# Mutations in a minibinder against a DUF465 domain-containing protein

The target is a DUF465 domain-containing protein from unclassified Nitrospirota.

Target sequence: MIHADLIDLHLRSWRNSMVNEKGLYDRLKSENEDFKKWARLHHEIESRLSDLKRLKFMSSEEDLERKKLQKQKLIAKDHMQYIIDRYKKK

Starting binder sequence: SEKESYLALIRGLIAVLEREIRLAEQEEPEEDDEGEMDMLDFLDEAEAEPGITETQRAIIAVVREDYLAGVSSRKLLEFAEPLLKIVEAQ

Structure prediction before any mutation:
Amino acid sequence: MIHADLIDLHLRSWRNSMVNEKGLYDRLKSENEDFKKWARLHHEIESRLSDLKRLKFMSSEEDLERKKLQKQKLIAKDHMQYIIDRYKKK
Amino acid sequence: SEKESYLALIRGLIAVLEREIRLAEQEEPEEDDEGEMDMLDFLDEAEAEPGITETQRAIIAVVREDYLAGVSSRKLLEFAEPLLKIVEAQ
């Protein structure tokens, strides 16, 4: 019923297209100060969210922090992607 | 059915991605409830589904890898939306 080779082709095509982005990601983390700042922020947010996820009980303040961090994480990812996209023009 | 299983996975993925985009764009969100499921929780639940196929597992693996690497929700829609069309056409 499902034609898995069409799905597999899409997966392979996507992975190939992302190879260049992975290389750019690594290069930008060392060469672009704005990208480095967003990447560091993203990493710190993930670490804090992981800590909050371990809590058996989350206070109202911690739950608000979690929501703010989730939004900030998504914004950081968007900024990094914008920089990657500009570099791919070259 | 197998097709419905693939549709549920991919439509669920798109729904999480679109929610993340809306969350990042919101100025004053107050619609939090316990029904909220983040991307990693969604992927864990999808991976645990009985009868999961090797191809479904591969889809989940691509998304998890890119998500953890910091790929934005908007970028991941570029993966998911064409995949939905492939499955819908089956």

All structures and binding changes described here are computational predictions rather than experimental observations.

## E36R/S73W

In the starting binder, the first parent sequence, loop residue Glu36 has no stable target contact, and Ser73 in helix 4 grazes target Leu74. With E36R/S73W present, the binder's hold is predicted to loosen, and both mutations are dropped. Trp73 packs against target Gln70, Lys73 and Leu74, but binder Tyr67 loses its backbone hydrogen bond to target Lys77. The indole may crowd this region, while Arg36 brings positive charge near target Arg66.

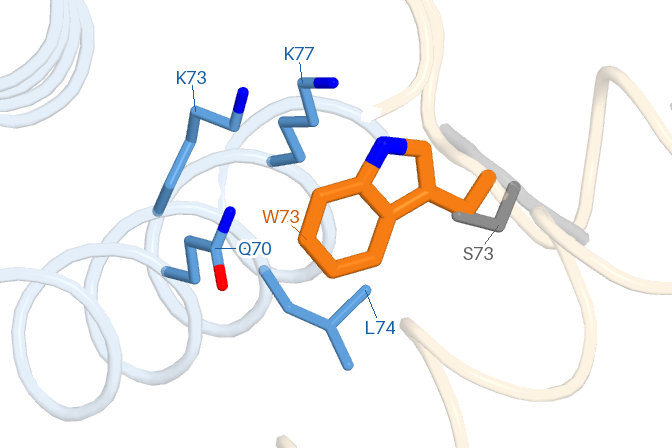
S73W beside target Gln70, Lys73, Leu74 and Lys77, with the old side chain gray, the new one orange and target residues blue. Throughout, dashed lines are the polar contacts of just the one model drawn; the discussion ignores those that don't recur across predictions.

## P29L

Binder Pro29 lies in a loop without lasting target contact. When P29L is modeled, the complex is stabilized, and this variant becomes the parent sequence. Leu29 rests on target Lys67 and Lys68, whose long aliphatic stems can accommodate a nonpolar neighbor. The gain may come from this packing, from lifting proline's constraint on the backbone, or both.

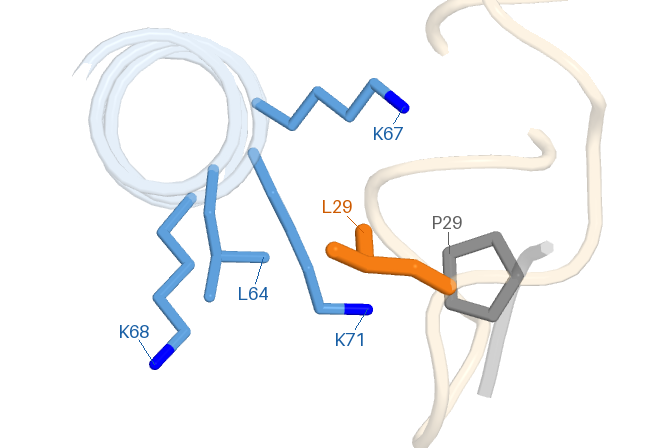
P29L with target Leu64, Lys67, Lys68 and Lys71.

## A61K

Ala61, in binder helix 3, only brushes target Arg15. The A61K variant's predicted engagement remains about steady, and the parent sequence stands. Lys61 sits near the like charge of Arg15, and binder Glu65 loses its salt bridge to target Lys22. Neither appears costly, perhaps because these charges can remain solvated.

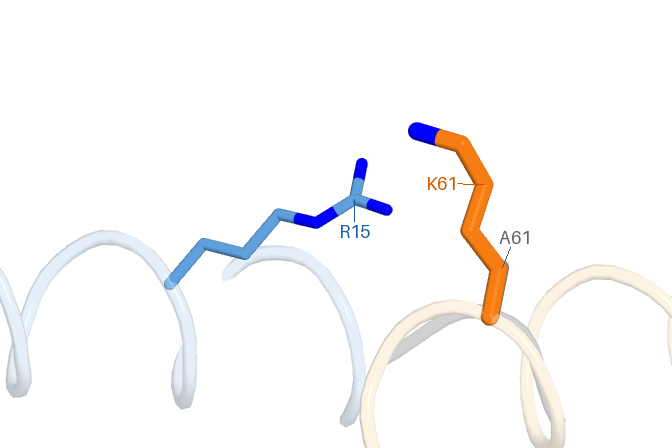
A61K with target Arg15.

## E78F

Glu78, in binder helix 4, packs against target Trp14. Provided E78F is present, the hold is expected to weaken, so glutamate stays. Phe78 finds no stable partner. Binder Val62 and Val63 now meet Trp14, while binder Lys75 leaves both it and target Gln81. The ring seems to rearrange the surrounding packing instead of stacking on the tryptophan.

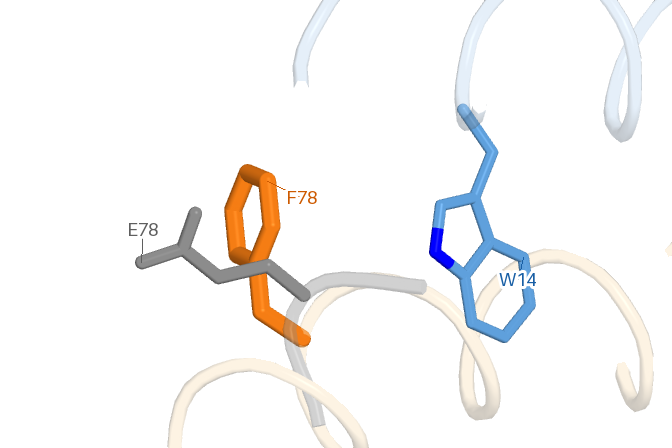
E78F with target Trp14.

## E2D/D41K/E65S/P82E

Binder Glu2 and Pro82 rest on target Ile2 and His10, respectively, while binder Asp41 and Glu65 form salt bridges with target Lys53 and Lys22. Modeling the four mutations destabilizes the complex, and none is kept. Glu82 just reaches His10, and the other new residues lose steady contact. Removing two acids from target lysines plausibly contributes, though the individual effects cannot be separated.

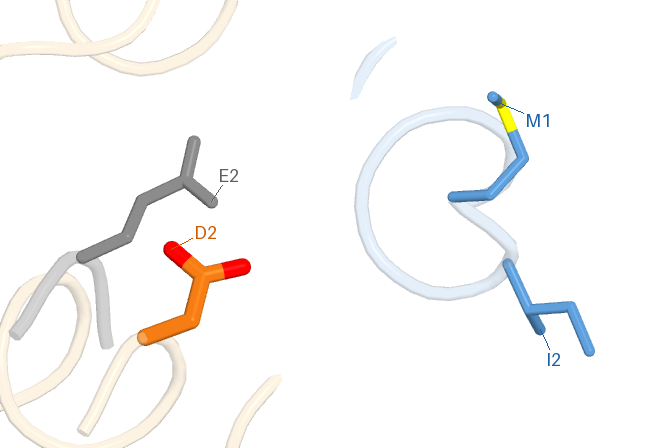
E2D with target Met1 and Ile2.

## L23A/D41T/P82L/L83F

Leu23 in binder helix 1 packs on target Lys71 and Leu74, and binder Asp41 pairs with target Lys53. In helix 4, Pro82 contacts target His10, and Leu83 contacts target Ile7 and His10. This variant's predicted engagement fades sharply, and it is discarded. Ala23 only skims Lys71, while Thr41 and Leu82 disengage. Phe83 adds target Leu11 to its partners, apparently too little to offset losses at several separate sites.

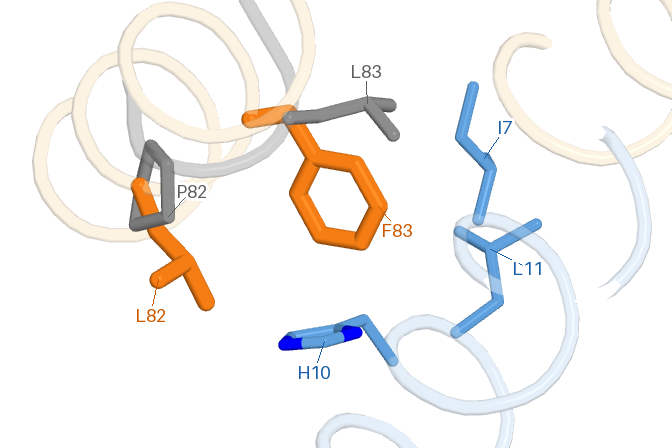
L83F and P82L with target Ile7, His10 and Leu11.

## E25Q/E34A

Neither Glu25 in binder helix 1 nor Glu34 in the following loop touches the target consistently. With E25Q/E34A, the hold is predicted to tighten, and both mutations enter the parent sequence. Gln25 remains unengaged and Ala34 grazes target Lys67. Binder Tyr67 gains packing on target Lys73, while binder Lys75 loses its salt bridge to target Glu21. These small shifts do not clearly explain the gain.

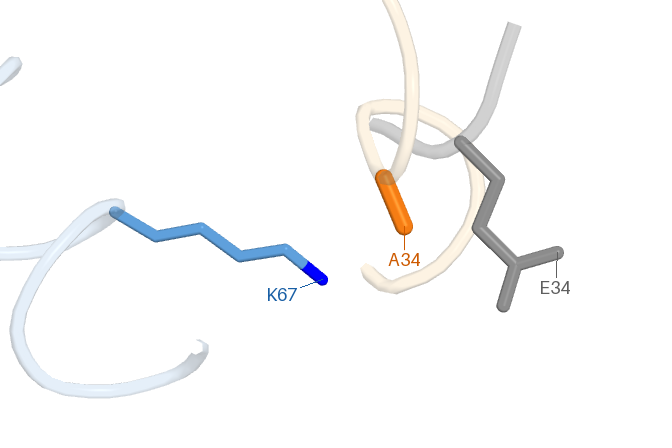
E34A with target Lys67.

## I52V/V71T

Binder loop residue Ile52 has no regular partner. Val71, in the loop between helices 3 and 4, packs on target Met18 and makes a backbone hydrogen bond to target Lys77. When I52V/V71T is modeled, the complex is destabilized, and the pair is rejected. Val52 stays out of contact, and Thr71 makes only slight contact with Met18 and Lys77, which suggests position 71 as the cause.

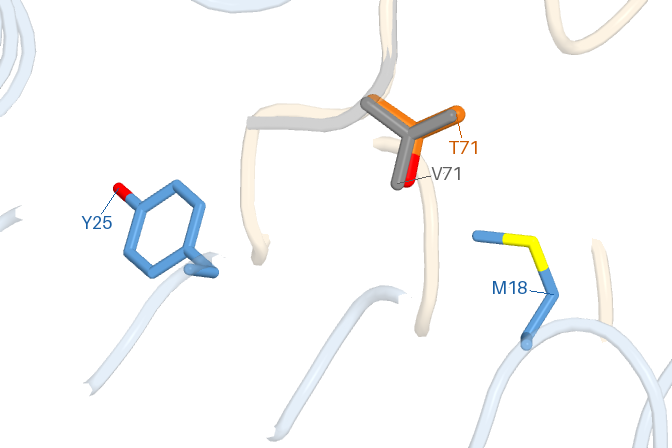
V71T with target Met18 and Tyr25.

## V71T

Here binder Val71, the partner of target Met18 and Lys77, is mutated alone. The V71T variant's engagement likely fades, so valine is retained. Thr71 again only brushes both residues, showing that this mutation suffices for a predicted loss. Threonine resembles valine in shape but replaces a methyl with a hydroxyl, probably a poor match for nonpolar methionine.

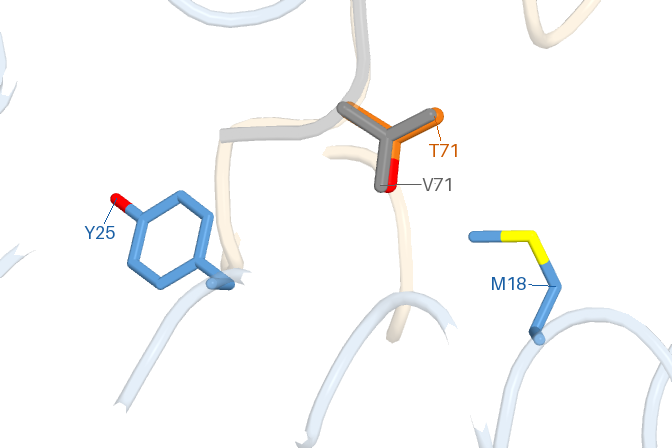
V71T alone, with target Met18 and Tyr25.

## A24L/A34V/E65A/K75Q

Binder Ala24 packs on target Leu74, Ala34 grazes target Lys67, and Glu65 pairs with target Lys22. Binder Lys75 lies against target Trp14 and Gln81, near the like charge of target Lys88. Given these four mutations, the hold is predicted to loosen greatly, and the parent sequence is unchanged. Leu24 extends to target Ile75 and Asp78, and Val34 packs on Lys67. However, Ala65 cannot form the salt bridge, Gln75 keeps only Trp14, and binder Glu78 leaves that tryptophan. Disruption here may outweigh the added packing.

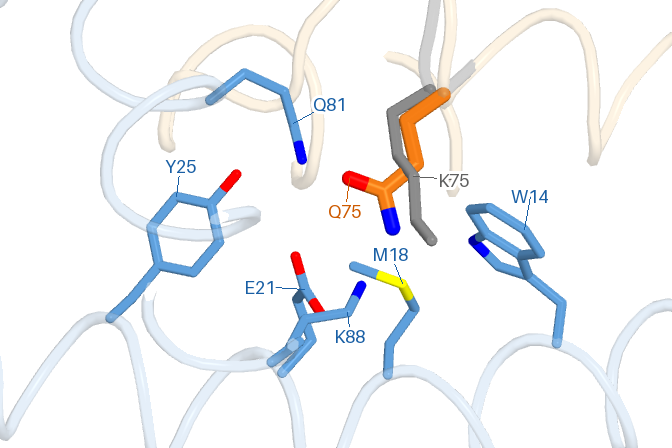
K75Q with target Trp14, Met18, Glu21, Tyr25, Gln81 and Lys88.

## L29P

Binder Leu29 packs on target Lys67 and Lys68, and L29P restores the starting residue. In the model, this reversion destabilizes the complex, so leucine stays. Pro29 contacts neither lysine, and binder Tyr67 loses its packing on target Lys73. Proline thus appears unfavorable here in both backgrounds, whether through short reach or rigidity.

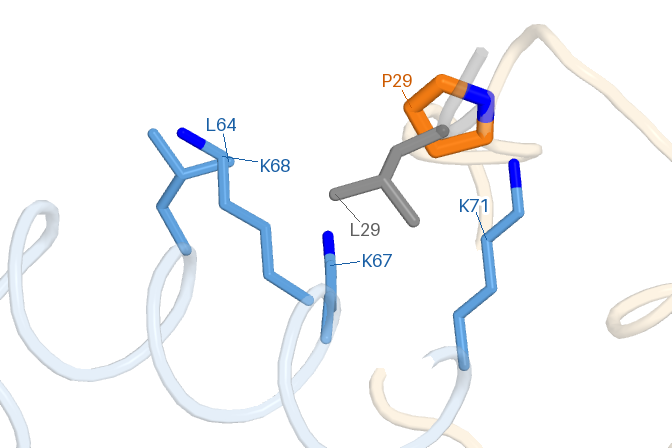
L29P with target Leu64, Lys67, Lys68 and Lys71.

## L23I/L76Q

Binder Leu23 rests on target Leu74, and Leu76 in helix 4 lightly touches target Trp14. The L23I/L76Q variant's predicted engagement falls steeply, and it is set aside. Ile23 packs on target Lys71 and Leu74, and Gln76 grazes target Trp14 and Lys77. Binder Glu65 and Asp66 both lose salt bridges to target Lys22. Glutamine may disturb the binder's own hydrophobic packing, although the pair does not isolate that effect.

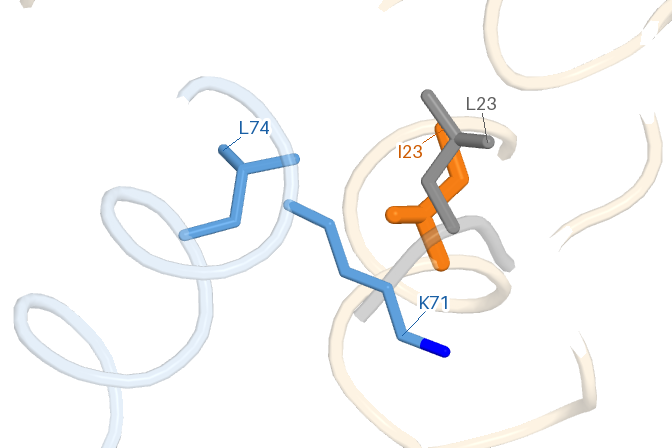
L23I with target Lys71 and Leu74.

## L29W/A61L

Binder Leu29 lies on target Lys67 and Lys68, while Ala61 skims target Arg15. With L29W/A61L, the hold is expected to stay about the same, and neither mutation is adopted. Trp29 has no steady contact, and Leu61 still only skims Arg15. Unless Leu61 compensates, this suggests that avoiding proline at position 29 matters more than packing on the lysines.

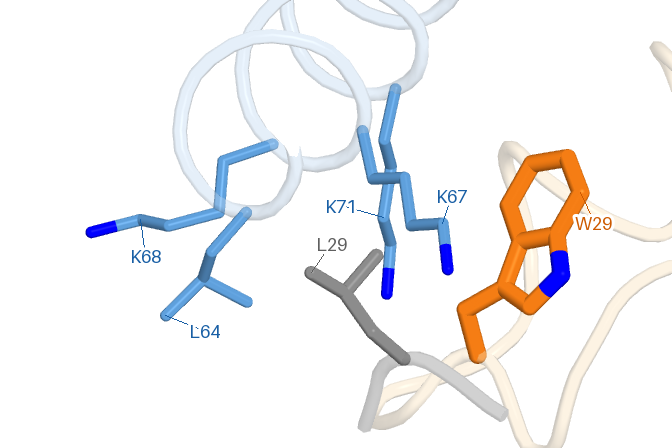
L29W with target Leu64, Lys67, Lys68 and Lys71.

## V71G

Binder Val71 offers its side chain to target Met18 and its backbone to target Lys77. When V71G is modeled, the complex is destabilized, and valine again remains. Gly71 preserves the backbone hydrogen bond but loses Met18, and the salt bridges to target Lys22 disappear. As with threonine, the absence of a nonpolar partner for methionine is a likely cause.

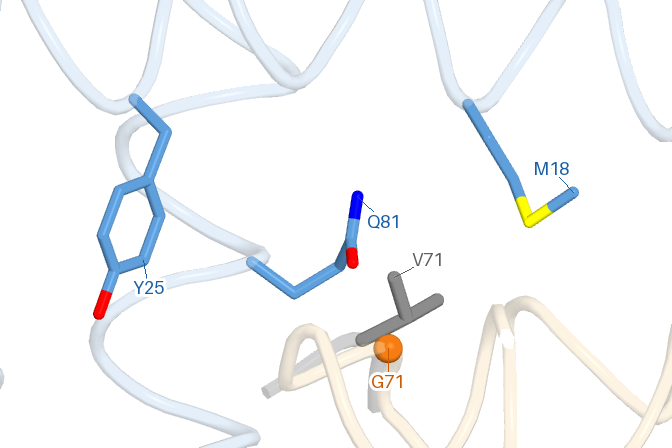
V71G with target Met18, Tyr25 and Gln81.

## E27P/I52V/Y67S/E81R

Binder loop residue Glu27 brushes target Lys71, while Ile52 and Glu81 lack stable contacts. Tyr67 in helix 3 packs on and hydrogen-bonds to target Lys73, and makes a backbone hydrogen bond to target Lys77. This variant's engagement likely intensifies, and it becomes the parent sequence.

Ser67 gives up Lys73 but adds a hydrogen bond to Lys77, and the other three positions change little in their contacts. Elsewhere, binder Asp44 gains a salt bridge to target Lys53, while binder Leu23 (through the backbone) and Ser72 gain hydrogen bonds to target Lys71 and Gln81, respectively. The smaller serine may allow closer seating, but no single mutation can be credited.

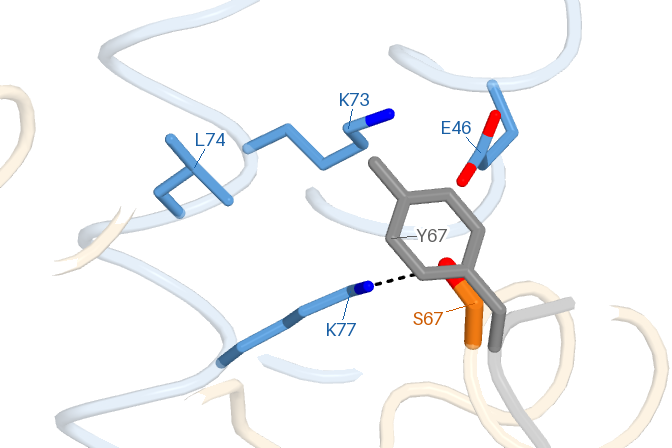
Y67S with target Glu46, Lys73, Leu74 and Lys77.

## L23I/D41A/E65K/L83F

Binder Leu23 contacts target Lys71 and Leu74, and Leu83 contacts target Ile7 and His10. Binder Asp41 pairs with target Lys53, and Glu65 with target Arg15 and Lys22. With all four replaced, the hold is predicted to loosen, and the variant is dropped. Ile23 preserves its contacts and Phe83 adds target Leu11, but Ala41 and Lys65 lose their salt bridges, as does binder Asp66. Poorer charge complementarity is a plausible explanation.

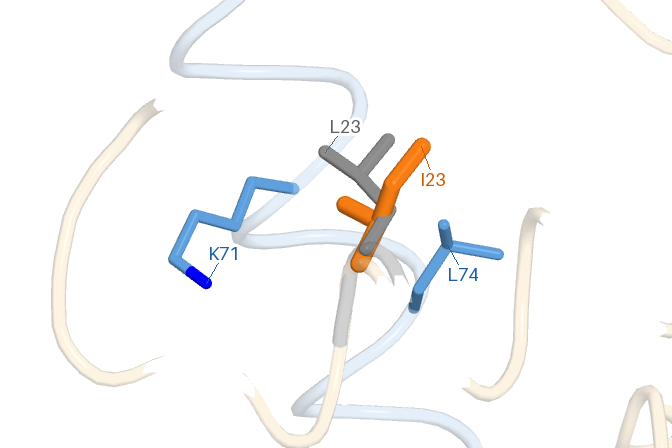
L23I beside target Lys71 and Leu74.

## T55I/V71I

Thr55 in binder helix 3 packs on target Ile7, and binder Val71 on target Met18. Modeling T55I/V71I leaves the complex essentially unaffected, and the parent sequence is kept. Ile55 additionally reaches target Ala4 and Ile71 reaches target Tyr25, while binder Ile59 loses target Ile7. Isoleucine seems tolerated at position 71 because it preserves nonpolar contact with Met18.

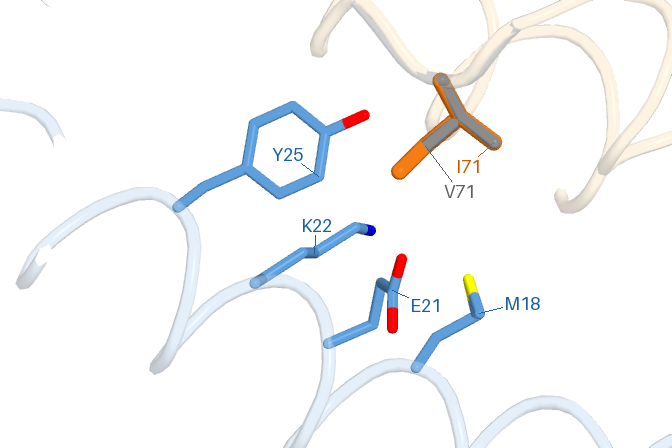
V71I with target Met18, Glu21, Lys22 and Tyr25.

## A24M/D41Q/I59Y/F79S

Binder Ala24 meets target Leu74, and Asp41 pairs with target Lys53. Binder Ile59 packs on target Ile7 and Leu11, and Phe79 covers target His10, Leu11 and Trp14. This variant's predicted engagement fades markedly, and it is rejected. Met24 extends to target Ile75 and Asp78, but Gln41 only grazes Lys53 and Tyr59 retains only Leu11. Ser79 hydrogen-bonds to His10 and still touches Trp14, yet probably cannot replace the ring's nonpolar surface.

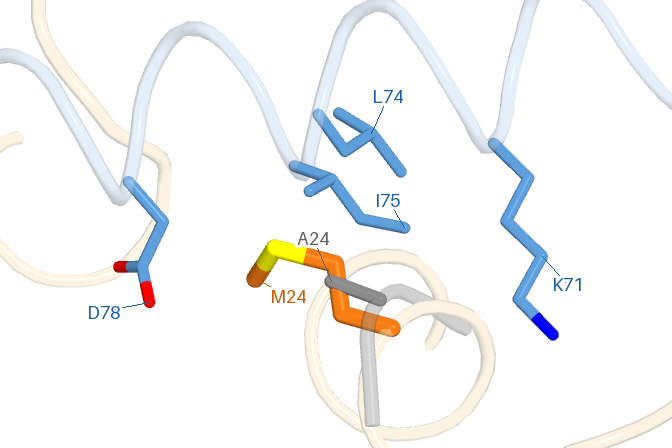
A24M with target Lys71, Leu74, Ile75 and Asp78.

## E20R/D44L/I59T/L83R

Binder Glu20 packs on target Leu74, and Asp44 pairs with target Lys53. Binder Ile59 and Leu83 share target Ile7 and also contact target Leu11 and His10, respectively. With these four mutations, the hold is predicted to loosen severely, and none is carried forward. The model yields no reliable binding arrangement, so new contacts cannot be assigned. Placing polar and charged side chains on a hydrophobic patch may contribute.

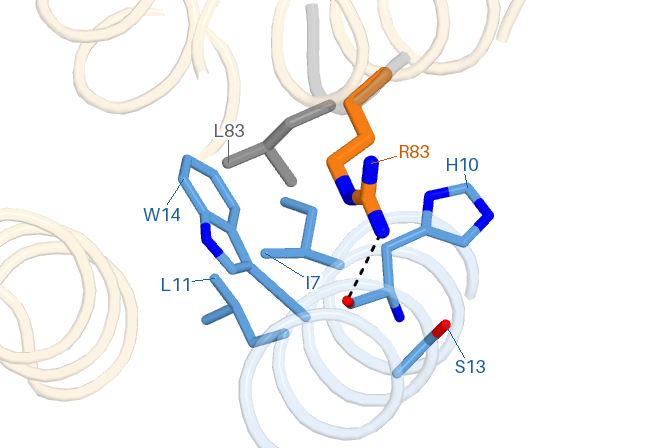
L83R with target Ile7, His10, Leu11, Ser13 and Trp14.

## The resulting design and the target's preferences

The best design carries E25Q/E27P/P29L/E34A/I52V/Y67S/E81R. It is predicted to bind far better than the starting binder, with a confidently modeled interface.

Final binder sequence: SEKESYLALIRGLIAVLEREIRLAQQPELEEDDAGEMDMLDFLDEAEAEPGVTETQRAIIAVVREDSLAGVSSRKLLEFARPLLKIVEAQ

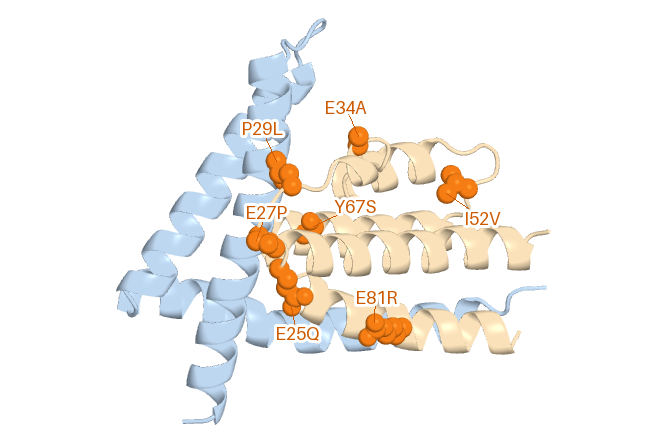
The final complex, with the target pale blue, the binder pale orange and side chains that differ from the start as orange spheres.

The predictions favor nonpolar cover for target Ile7, His10, Leu11 and Trp14, supplied by binder Ile59, Phe79, Pro82, Leu83 and Ile86. Target Leu74 anchors a second patch with binder Glu20, Leu23 and Ala24. Around these patches they favor acids at binder positions 41 and 44, facing target Lys53, and at 65 and 66, facing target Lys22. Support for these choices comes from contacts and combined mutations, and the Glu65–Lys22 bridge can be lost without evident cost.

Single mutations give firmer guidance. Binder position 71 favors an aliphatic residue against target Met18: valine outperforms threonine and glycine, and isoleucine appears tolerated. Position 29 favors leucine over proline, and position 78 favors glutamate over phenylalanine. Serine at position 67, bonded to target Lys77, is favored as part of a group. The predictions argue against stripping several interface acids, making the hydrophobic patches polar, or adding bulk merely to gain contacts, since larger residues at binder positions 24, 73 and 83 touch more of the target yet occur only in variants predicted to bind less well.